Engineer: The target is a four-helix bundle copper-binding protein from Bacteroidota.

Target sequence: MKNEATEKAILACLSCMRACNWCASECIRMANADHVGCVEKCLDCAAICTMCAEFLSRDSSFGKPVMVLCAEICTACAEECEKHAHHHEHCRICAEACRACAEACRA

Starting minibinder: SLKRAAEEVVRNLKAAQLTANPADAAVLRMAQQIFEIYLARAADDLEREPNFKEVLVTALERRRAKVPGNPRLQRFFREQRALVES

Here is the predicted structure of the unmutated complex.
């Protein structure tokens, strides 16, 4: 059984992966050039969150380094999505999930 | 059509990666990923949505900005933009 902090990080990564994929999909459908950067960040963030959850779930010796990178990428994604959060729910929800994931990975 | 132009750009991006150093290949690969995702998720909308042209041009310009000291890639990205804008 994984400790409480690790379980929290796994769940945060899974939630963030889902939110980032949803946000990227919505931004693609909108066809707004101002959101291309958000698509790029969300794709990177979803990928690292997926990897992080996998490594932590099997207690990989590389879990800690991946958590450090995951927090960094989630922070960058949140900053990008926050530029659009006032007008787009998917960006706001994604940014909030990314901030929560970064916090969990740093803990 | 915009769809056919985007498909040609993807082919050109793939070909350019075969001879690029790793840093240049990474820049080209991100452009390829963006184009492929838009093609896969919005294929019917590419023909009907004028904003897709602007999106694809923006993606190319964002990648071109990553290689300011590389005249060969600068010209390559401008050529791909021209295909999209035609």
């Amino acid at each position: 059984m994984k400790n409480e902090a690790t379980e929290k990080a796994i769940l945060a990564c899974l939630s963030c992966m889902r939110a980032c994929n949803w946000c990227a999909s919505e931004c693609i459908r909108m066809a707004n050039a101002d959101h291309v950067g958000c698509v790029e960040k969300c794709l990177d963030c979803a990928a690292i969150c997926t990897m992080c959850a996998e490594f932590l779930s099997r207690d990989s010796s590389f879990g800690k380094p991946v958590m450090v990178l995951c927090a960094e990428i989630c922070t960058a994604c949140a900053e990008e999505c926050e530029k659009h959060a006032h007008h787009h729910e998917h960006c706001r929800i994604c940014a909030e999930a990314c901030r929560a994931c970064a916090e969990a990975c740093r803990a | 059509s915009l769809k056919r132009a985007a498909e040609e750009v993807v082919r050109n991006l793939k070909a350019a990666q075969l001879t690029a150093n790793p840093a240049d290949a990474a820049v080209l690969r991100m452009a390829q990923q963006i184009f492929e995702i838009y093609l896969a998720r919005a294929a019917d909308d590419l023909e009907r949505e004028p904003n897709f042209k602007e999106v694809l041009v923006t993606a190319l310009e964002r990648r071109r900005a990553k290689v300011p000291g590389n005249p060969r890639l600068q010209r390559f990205f401008r050529e791909q933009r021209a295909l999209v804008e035609s």

Every structure and binding outcome here is a computed prediction, not a measurement.

Does a binder with leucine in place of Met30 and glutamine in place of Glu49 compromise binding relative to the start?

Analyst: No, it's predicted to match it. Leucine loses methionine's faint contact with target Asp44, while glutamine grazes target Ala31 as glutamate does. The start remains the current lead.

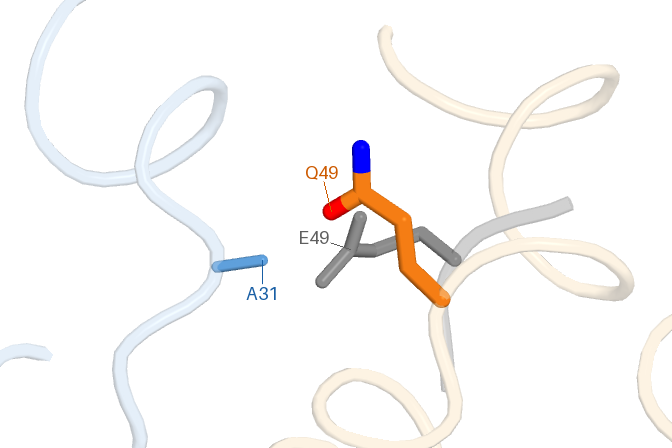
Glutamine in place of Glu49 near target Ala31, with the old side chain gray, the new orange and target residues blue. Dashes in these pictures mark polar contacts in a single prediction; the text follows the consensus of the predictions, so the two can differ.

Engineer: Is aspartate in place of Glu49, with serine in place of Ala59, an upgrade?

Analyst: No, more of a predicted sidegrade. Position 49 still skims target Ala31, and serine brushes target Glu40 as well as Val36. Such marginal contacts seem to matter little.

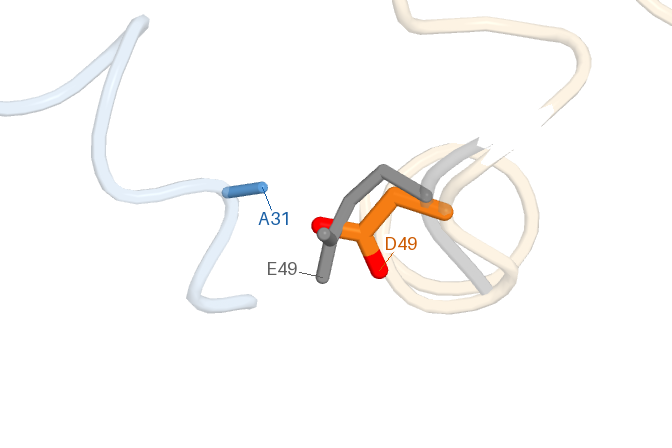
Aspartate in place of Glu49, near target Ala31.

Engineer: Are leucine in place of Glu54 and lysine in place of Ala59 favourable or unfavourable?

Analyst: Unfavourable, by prediction. In the current lead, Glu54 rests against target Ala33 and Ala59 grazes target Val36. Lysine might crowd that spot, but this design has no reliable placement to confirm it.

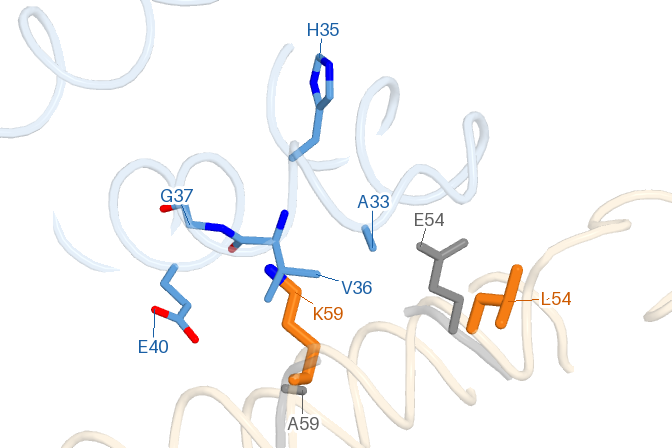
Leucine in place of Glu54 and lysine in place of Ala59, overlaid on the earlier pose near target Ala33 and Val36.

Engineer: Do isoleucine in place of Val55 and glutamine in place of Arg62 compromise binding?

Analyst: Yes, predicted binding suffers. Val55 sits against target Ala31, Asn32 and Ala33, and Arg62 forms a salt bridge with target Glu40. Neutral glutamine cannot keep that charge pairing, a plausible cost, though the new arrangement is uncertain.

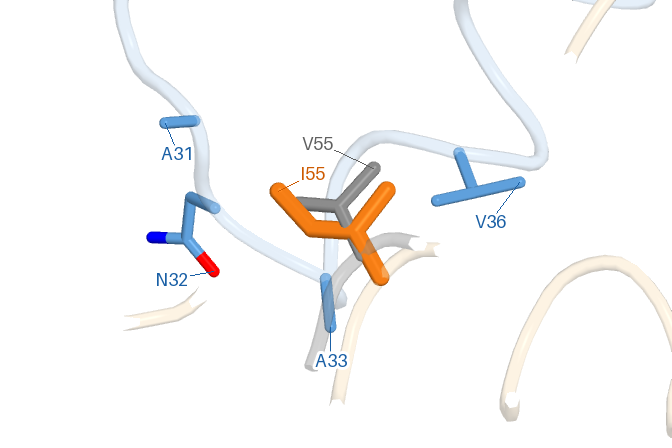
Isoleucine in place of Val55, near target Ala31, Asn32, Ala33 and Val36.

Engineer: Is phenylalanine in place of both Met30 and Thr58 an upgrade?

Analyst: No, a predicted downgrade. Thr58 lies against target Ala33 and Val36, where a ring may be too bulky. Without a dependable pose, neither substitution can be singled out.

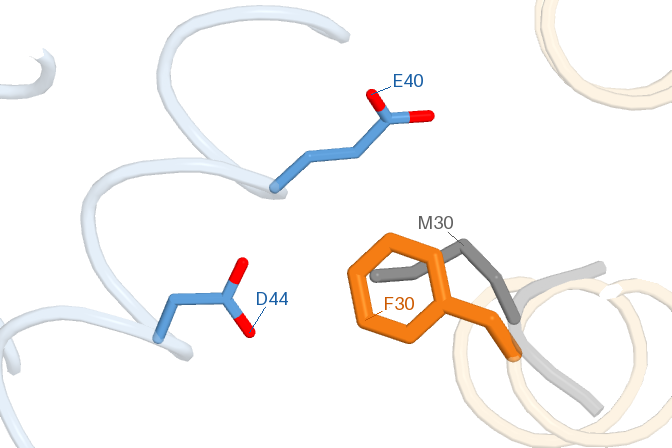
Phenylalanine in place of binder Met30, near target Glu40 and Asp44.

Engineer: Are serine in place of Met30, isoleucine in place of Tyr38 and phenylalanine in place of Val55 favourable or unfavourable?

Analyst: Neither; the prediction looks neutral. Isoleucine keeps tyrosine's hydrophobic contact with target Ile28. Phenylalanine reaches target Ile28 and Val36 but leaves Ala33, serine makes no lasting contact, and binder Arg41 slips off target Ile28. Gains and losses may cancel.

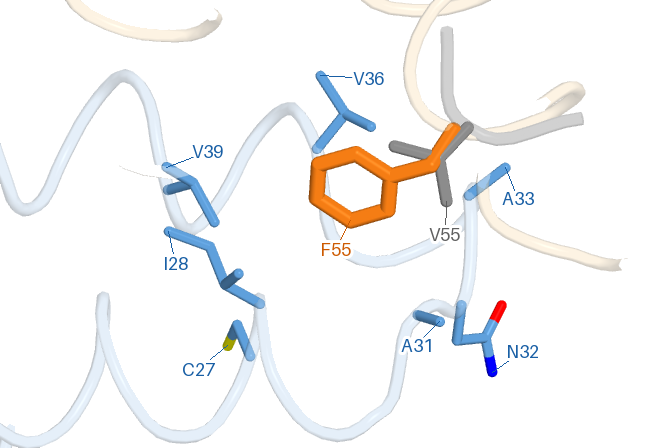
Phenylalanine in place of Val55, near target Ile28, Ala31, Asn32 and Val36.

Engineer: Do tyrosine in place of Met30, glutamate in place of Thr58 and valine in place of Arg62 compromise binding?

Analyst: Yes, they're expected to. The new contacts are uncertain, but removing arginine's salt bridge and adding an acid plausibly makes the binder's third helix a poorer partner for target Glu40.

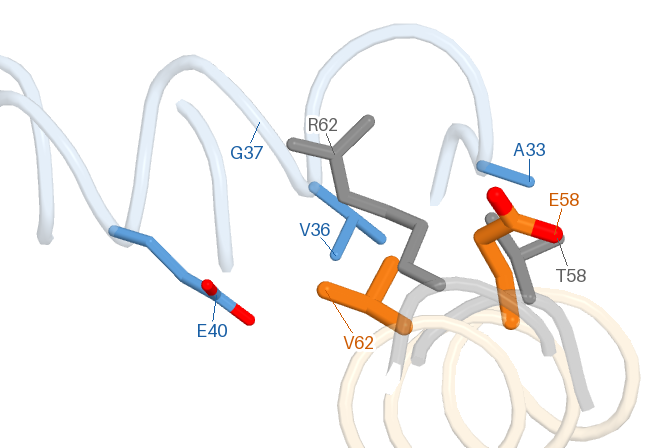
Valine in place of Arg62 and glutamate in place of Thr58, near target Ala33, Val36 and Glu40.

Engineer: Is lysine in place of Met30, with phenylalanine in place of Glu54, an upgrade?

Analyst: No, it's modelled as a downgrade. The original residues graze target Asp44 and lean on target Ala33, respectively. This design cannot be placed with confidence, so the cause stays open.

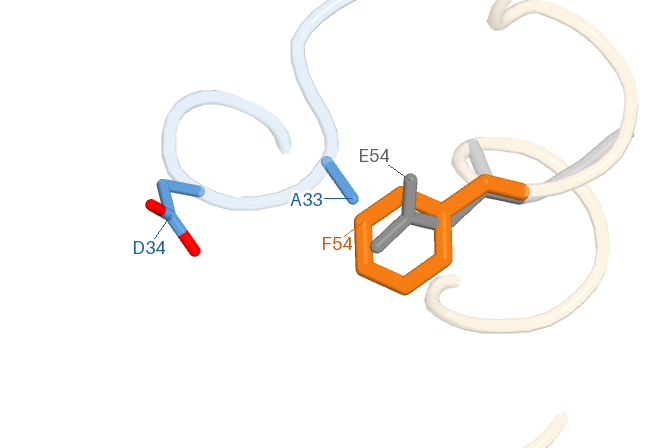
Phenylalanine in place of Glu54, overlaid on the earlier pose near target Ala33 and Asp34.

Engineer: Are glutamine in place of Asn51 and lysine in place of Glu54 favourable or unfavourable?

Analyst: Favourable in the prediction, so both enter the current lead. Their own contacts, with target Ala31 and Ala33, become lighter. However, binder Met30 now settles against target Glu40, and binder Arg48 hydrogen-bonds to the backbone of target Arg29. The benefit may therefore be indirect.

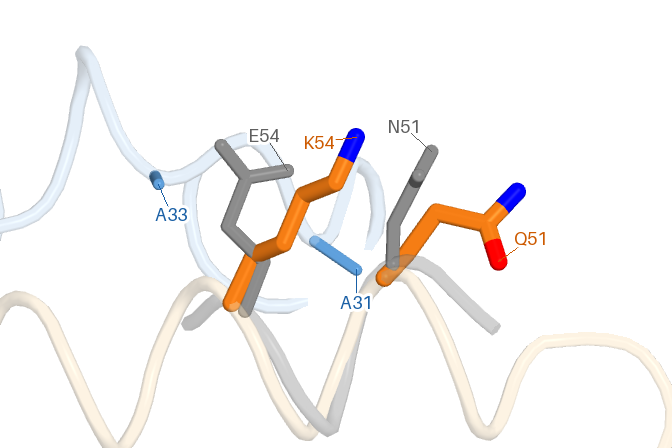
Lysine in place of Glu54 and glutamine in place of Asn51, near target Ala31 and Ala33.

Engineer: Do valine in place of Phe52 and lysine in place of Arg63 compromise binding relative to that lead?

Analyst: Yes, computed binding weakens. Valine scarcely reaches target Ala31, which the larger ring rests against. Lysine preserves the salt bridge to target Glu40, but binder Lys66 now approaches target Lys41. Lost packing and charge repulsion could both contribute.

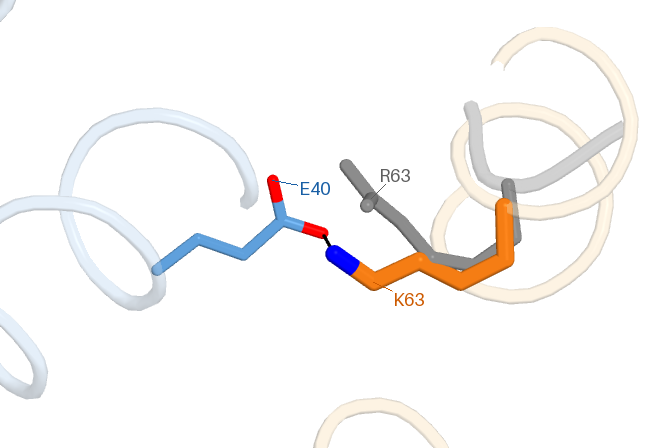
Lysine in place of Arg63, near target Glu40.

Engineer: Are threonine in place of Asn21, glutamine in place of Arg63 and leucine in place of Phe76 an upgrade?

Analyst: No, an expected downgrade. Position 63 trades its salt bridge with target Glu40 for a hydrogen bond, while positions 21 and 76 have no stable target contact before or after. That trade is the visible change, but it isn't isolated as the cause.

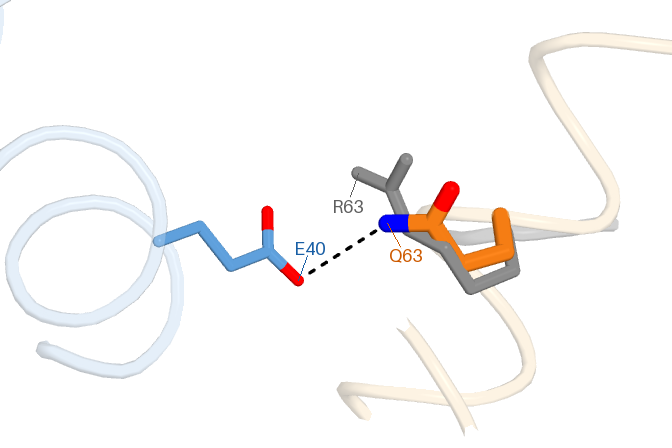
Glutamine in place of Arg63, near target Glu40.

Engineer: Are glutamate in place of Leu46, glutamine in place of Arg63 and serine in place of Asn70 favourable or unfavourable?

Analyst: Strongly favourable, by prediction, and all three join the current lead. Gln63 again hydrogen-bonds to target Glu40, and loop positions 46 and 70 still make no lasting contact. Packing shifts elsewhere: binder Met30 gains target Leu43, Ile37 gains target Ser25, and Phe52 gains target Arg29. Binder Ile34 leaves target Glu40, while Tyr38 and Arg41 leave target Ile28. Since Gln63 also appears in the previous design, the loop substitutions may be helping to reseat the binder.

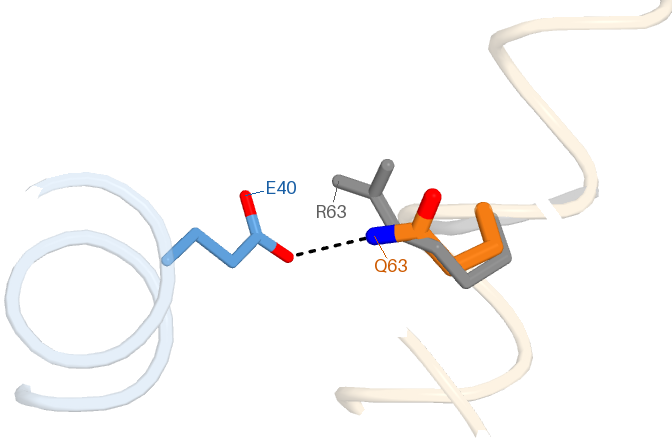
Glutamine in place of Arg63 near target Glu40, with the old binder overlaid on the new pose.

Engineer: Do tyrosine in place of Met30 and threonine in place of Arg48 compromise binding?

Analyst: Yes, severely, according to the prediction. Tyrosine touches and hydrogen-bonds to target Asp44, giving up methionine's packing against target Glu40 and Leu43. The shorter threonine loses arginine's hydrogen bonds to the backbone of the target's Arg29 and Met30. Binder Gln33 also replaces Ile37 against target Leu43. Two anchors appear to be disturbed at once.

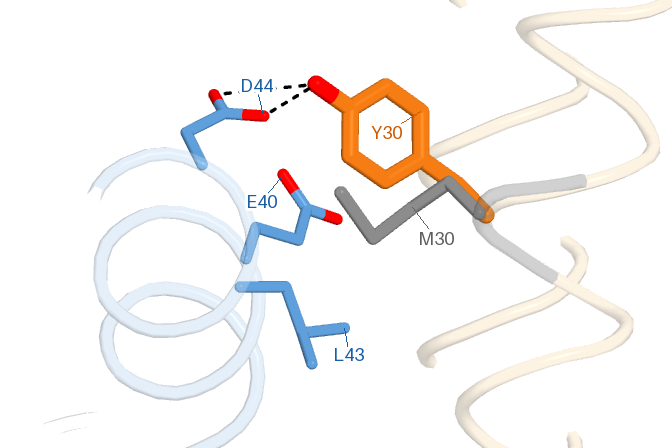
Tyrosine in place of binder Met30, near target Glu40, Leu43 and Asp44.

Engineer: Is lysine in place of both Ile37 and Arg41 an upgrade?

Analyst: No, a predicted downgrade. Lys37 hydrogen-bonds to target Ser25 but abandons target Ile28 and Leu43, a hydrophobic patch that probably suits isoleucine better. Binder Lys41 loses arginine's hydrogen bond to target Ser25 and remains near the like charge of target Arg29.

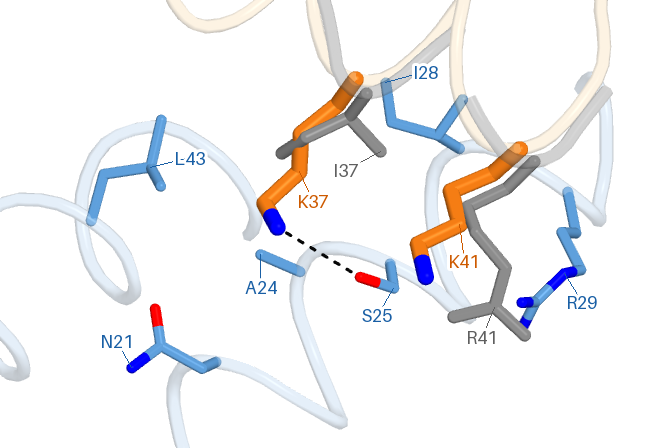
Lysine in place of Ile37 and Arg41, near target Ser25, Ile28, Arg29 and Leu43.

Engineer: Are alanine in place of Arg48 and methionine in place of Gln63 favourable or unfavourable?

Analyst: Unfavourable, as modelled. Alanine cannot supply arginine's hydrogen bonds to the target backbone, and methionine lies against target Glu40 without glutamine's hydrogen bond. Either loss could explain the decline.

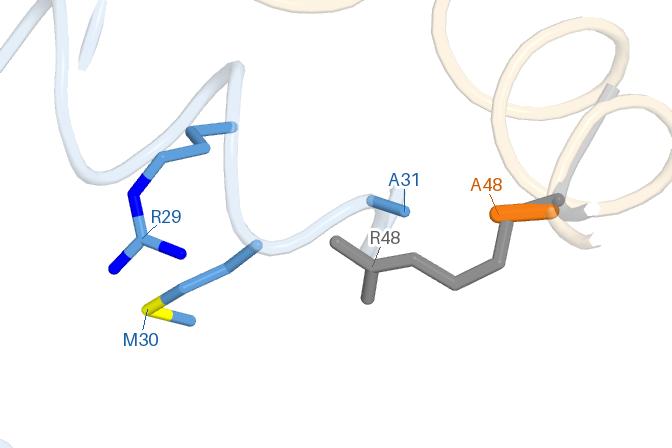
Alanine in place of Arg48, near target Arg29, Met30 and Ala31.

Engineer: Do glycine in place of Ala42 and leucine in place of Phe76 compromise binding?

Analyst: No, they're a predicted improvement, and both are kept. Neither position, in the binder's second and fourth helices, steadily touches the target before or after. Binder Phe52 gains contact with target Ile28, perhaps through internal repacking, though the contacts don't show how.

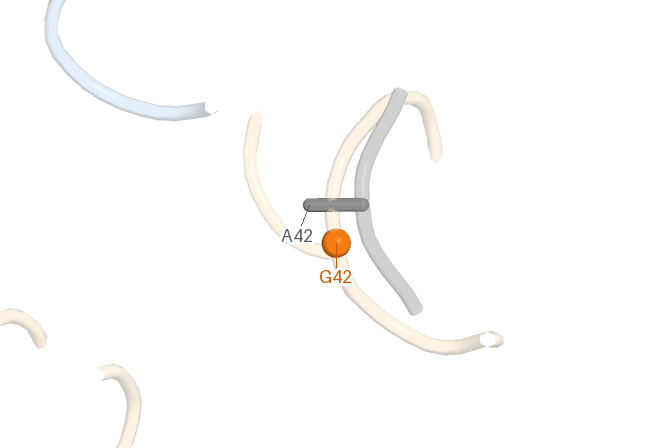
Glycine in place of Ala42, with no target residue close enough to draw.

Engineer: Which design is best overall?

Analyst: This last one, predicted to bind far better than the start, with a confidently modelled interface. It carries Gly42, Glu46, Gln51, Lys54, Gln63, Ser70 and Leu76.

Final sequence: SLKRAAEEVVRNLKAAQLTANPADAAVLRMAQQIFEIYLARGADDEEREPQFKKVLVTALERQRAKVPGSPRLQRLFREQRALVES

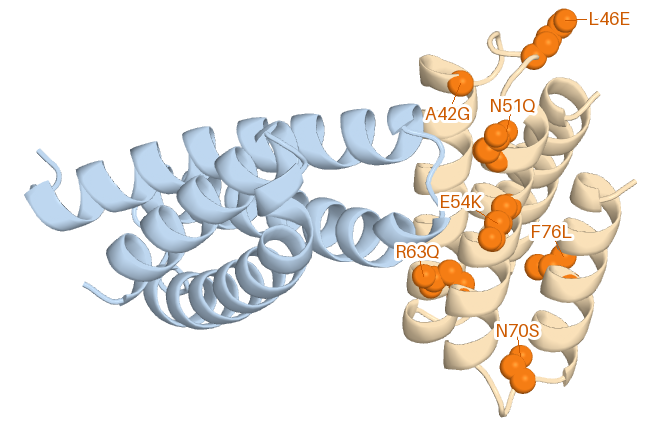
The final complex, target pale blue and binder pale orange, with side chains that differ from the start as orange spheres.

Engineer: What does this target want from a binder?

Analyst: The predictions favour a hydrophobic centre. On the binder's second helix, Met30, Ile34 and Ile37 together cover target Ile28, Val39 and Leu43. On the third, the large ring of Phe52 meets target Ile28, Arg29 and Ala31, while compact Val55 and Thr58 follow the target's loop toward Val36.

Around that centre, they favour long hydrogen-bond donors: Arg41 for target Ser25 and Glu26, Arg48 for the backbone of target Arg29, and Arg62 with Gln63 for target Glu40. Position 63 needn't be charged.

They disfavour designs that put charge at binder position 37, shrink Phe52, put a ring or an acid at 58, or remove Arg48 or Arg62. Each warning is an inference, because those substitutions come with others. Positions outside the interface also deserve attention, since changes there accompany predicted gains in packing and binding.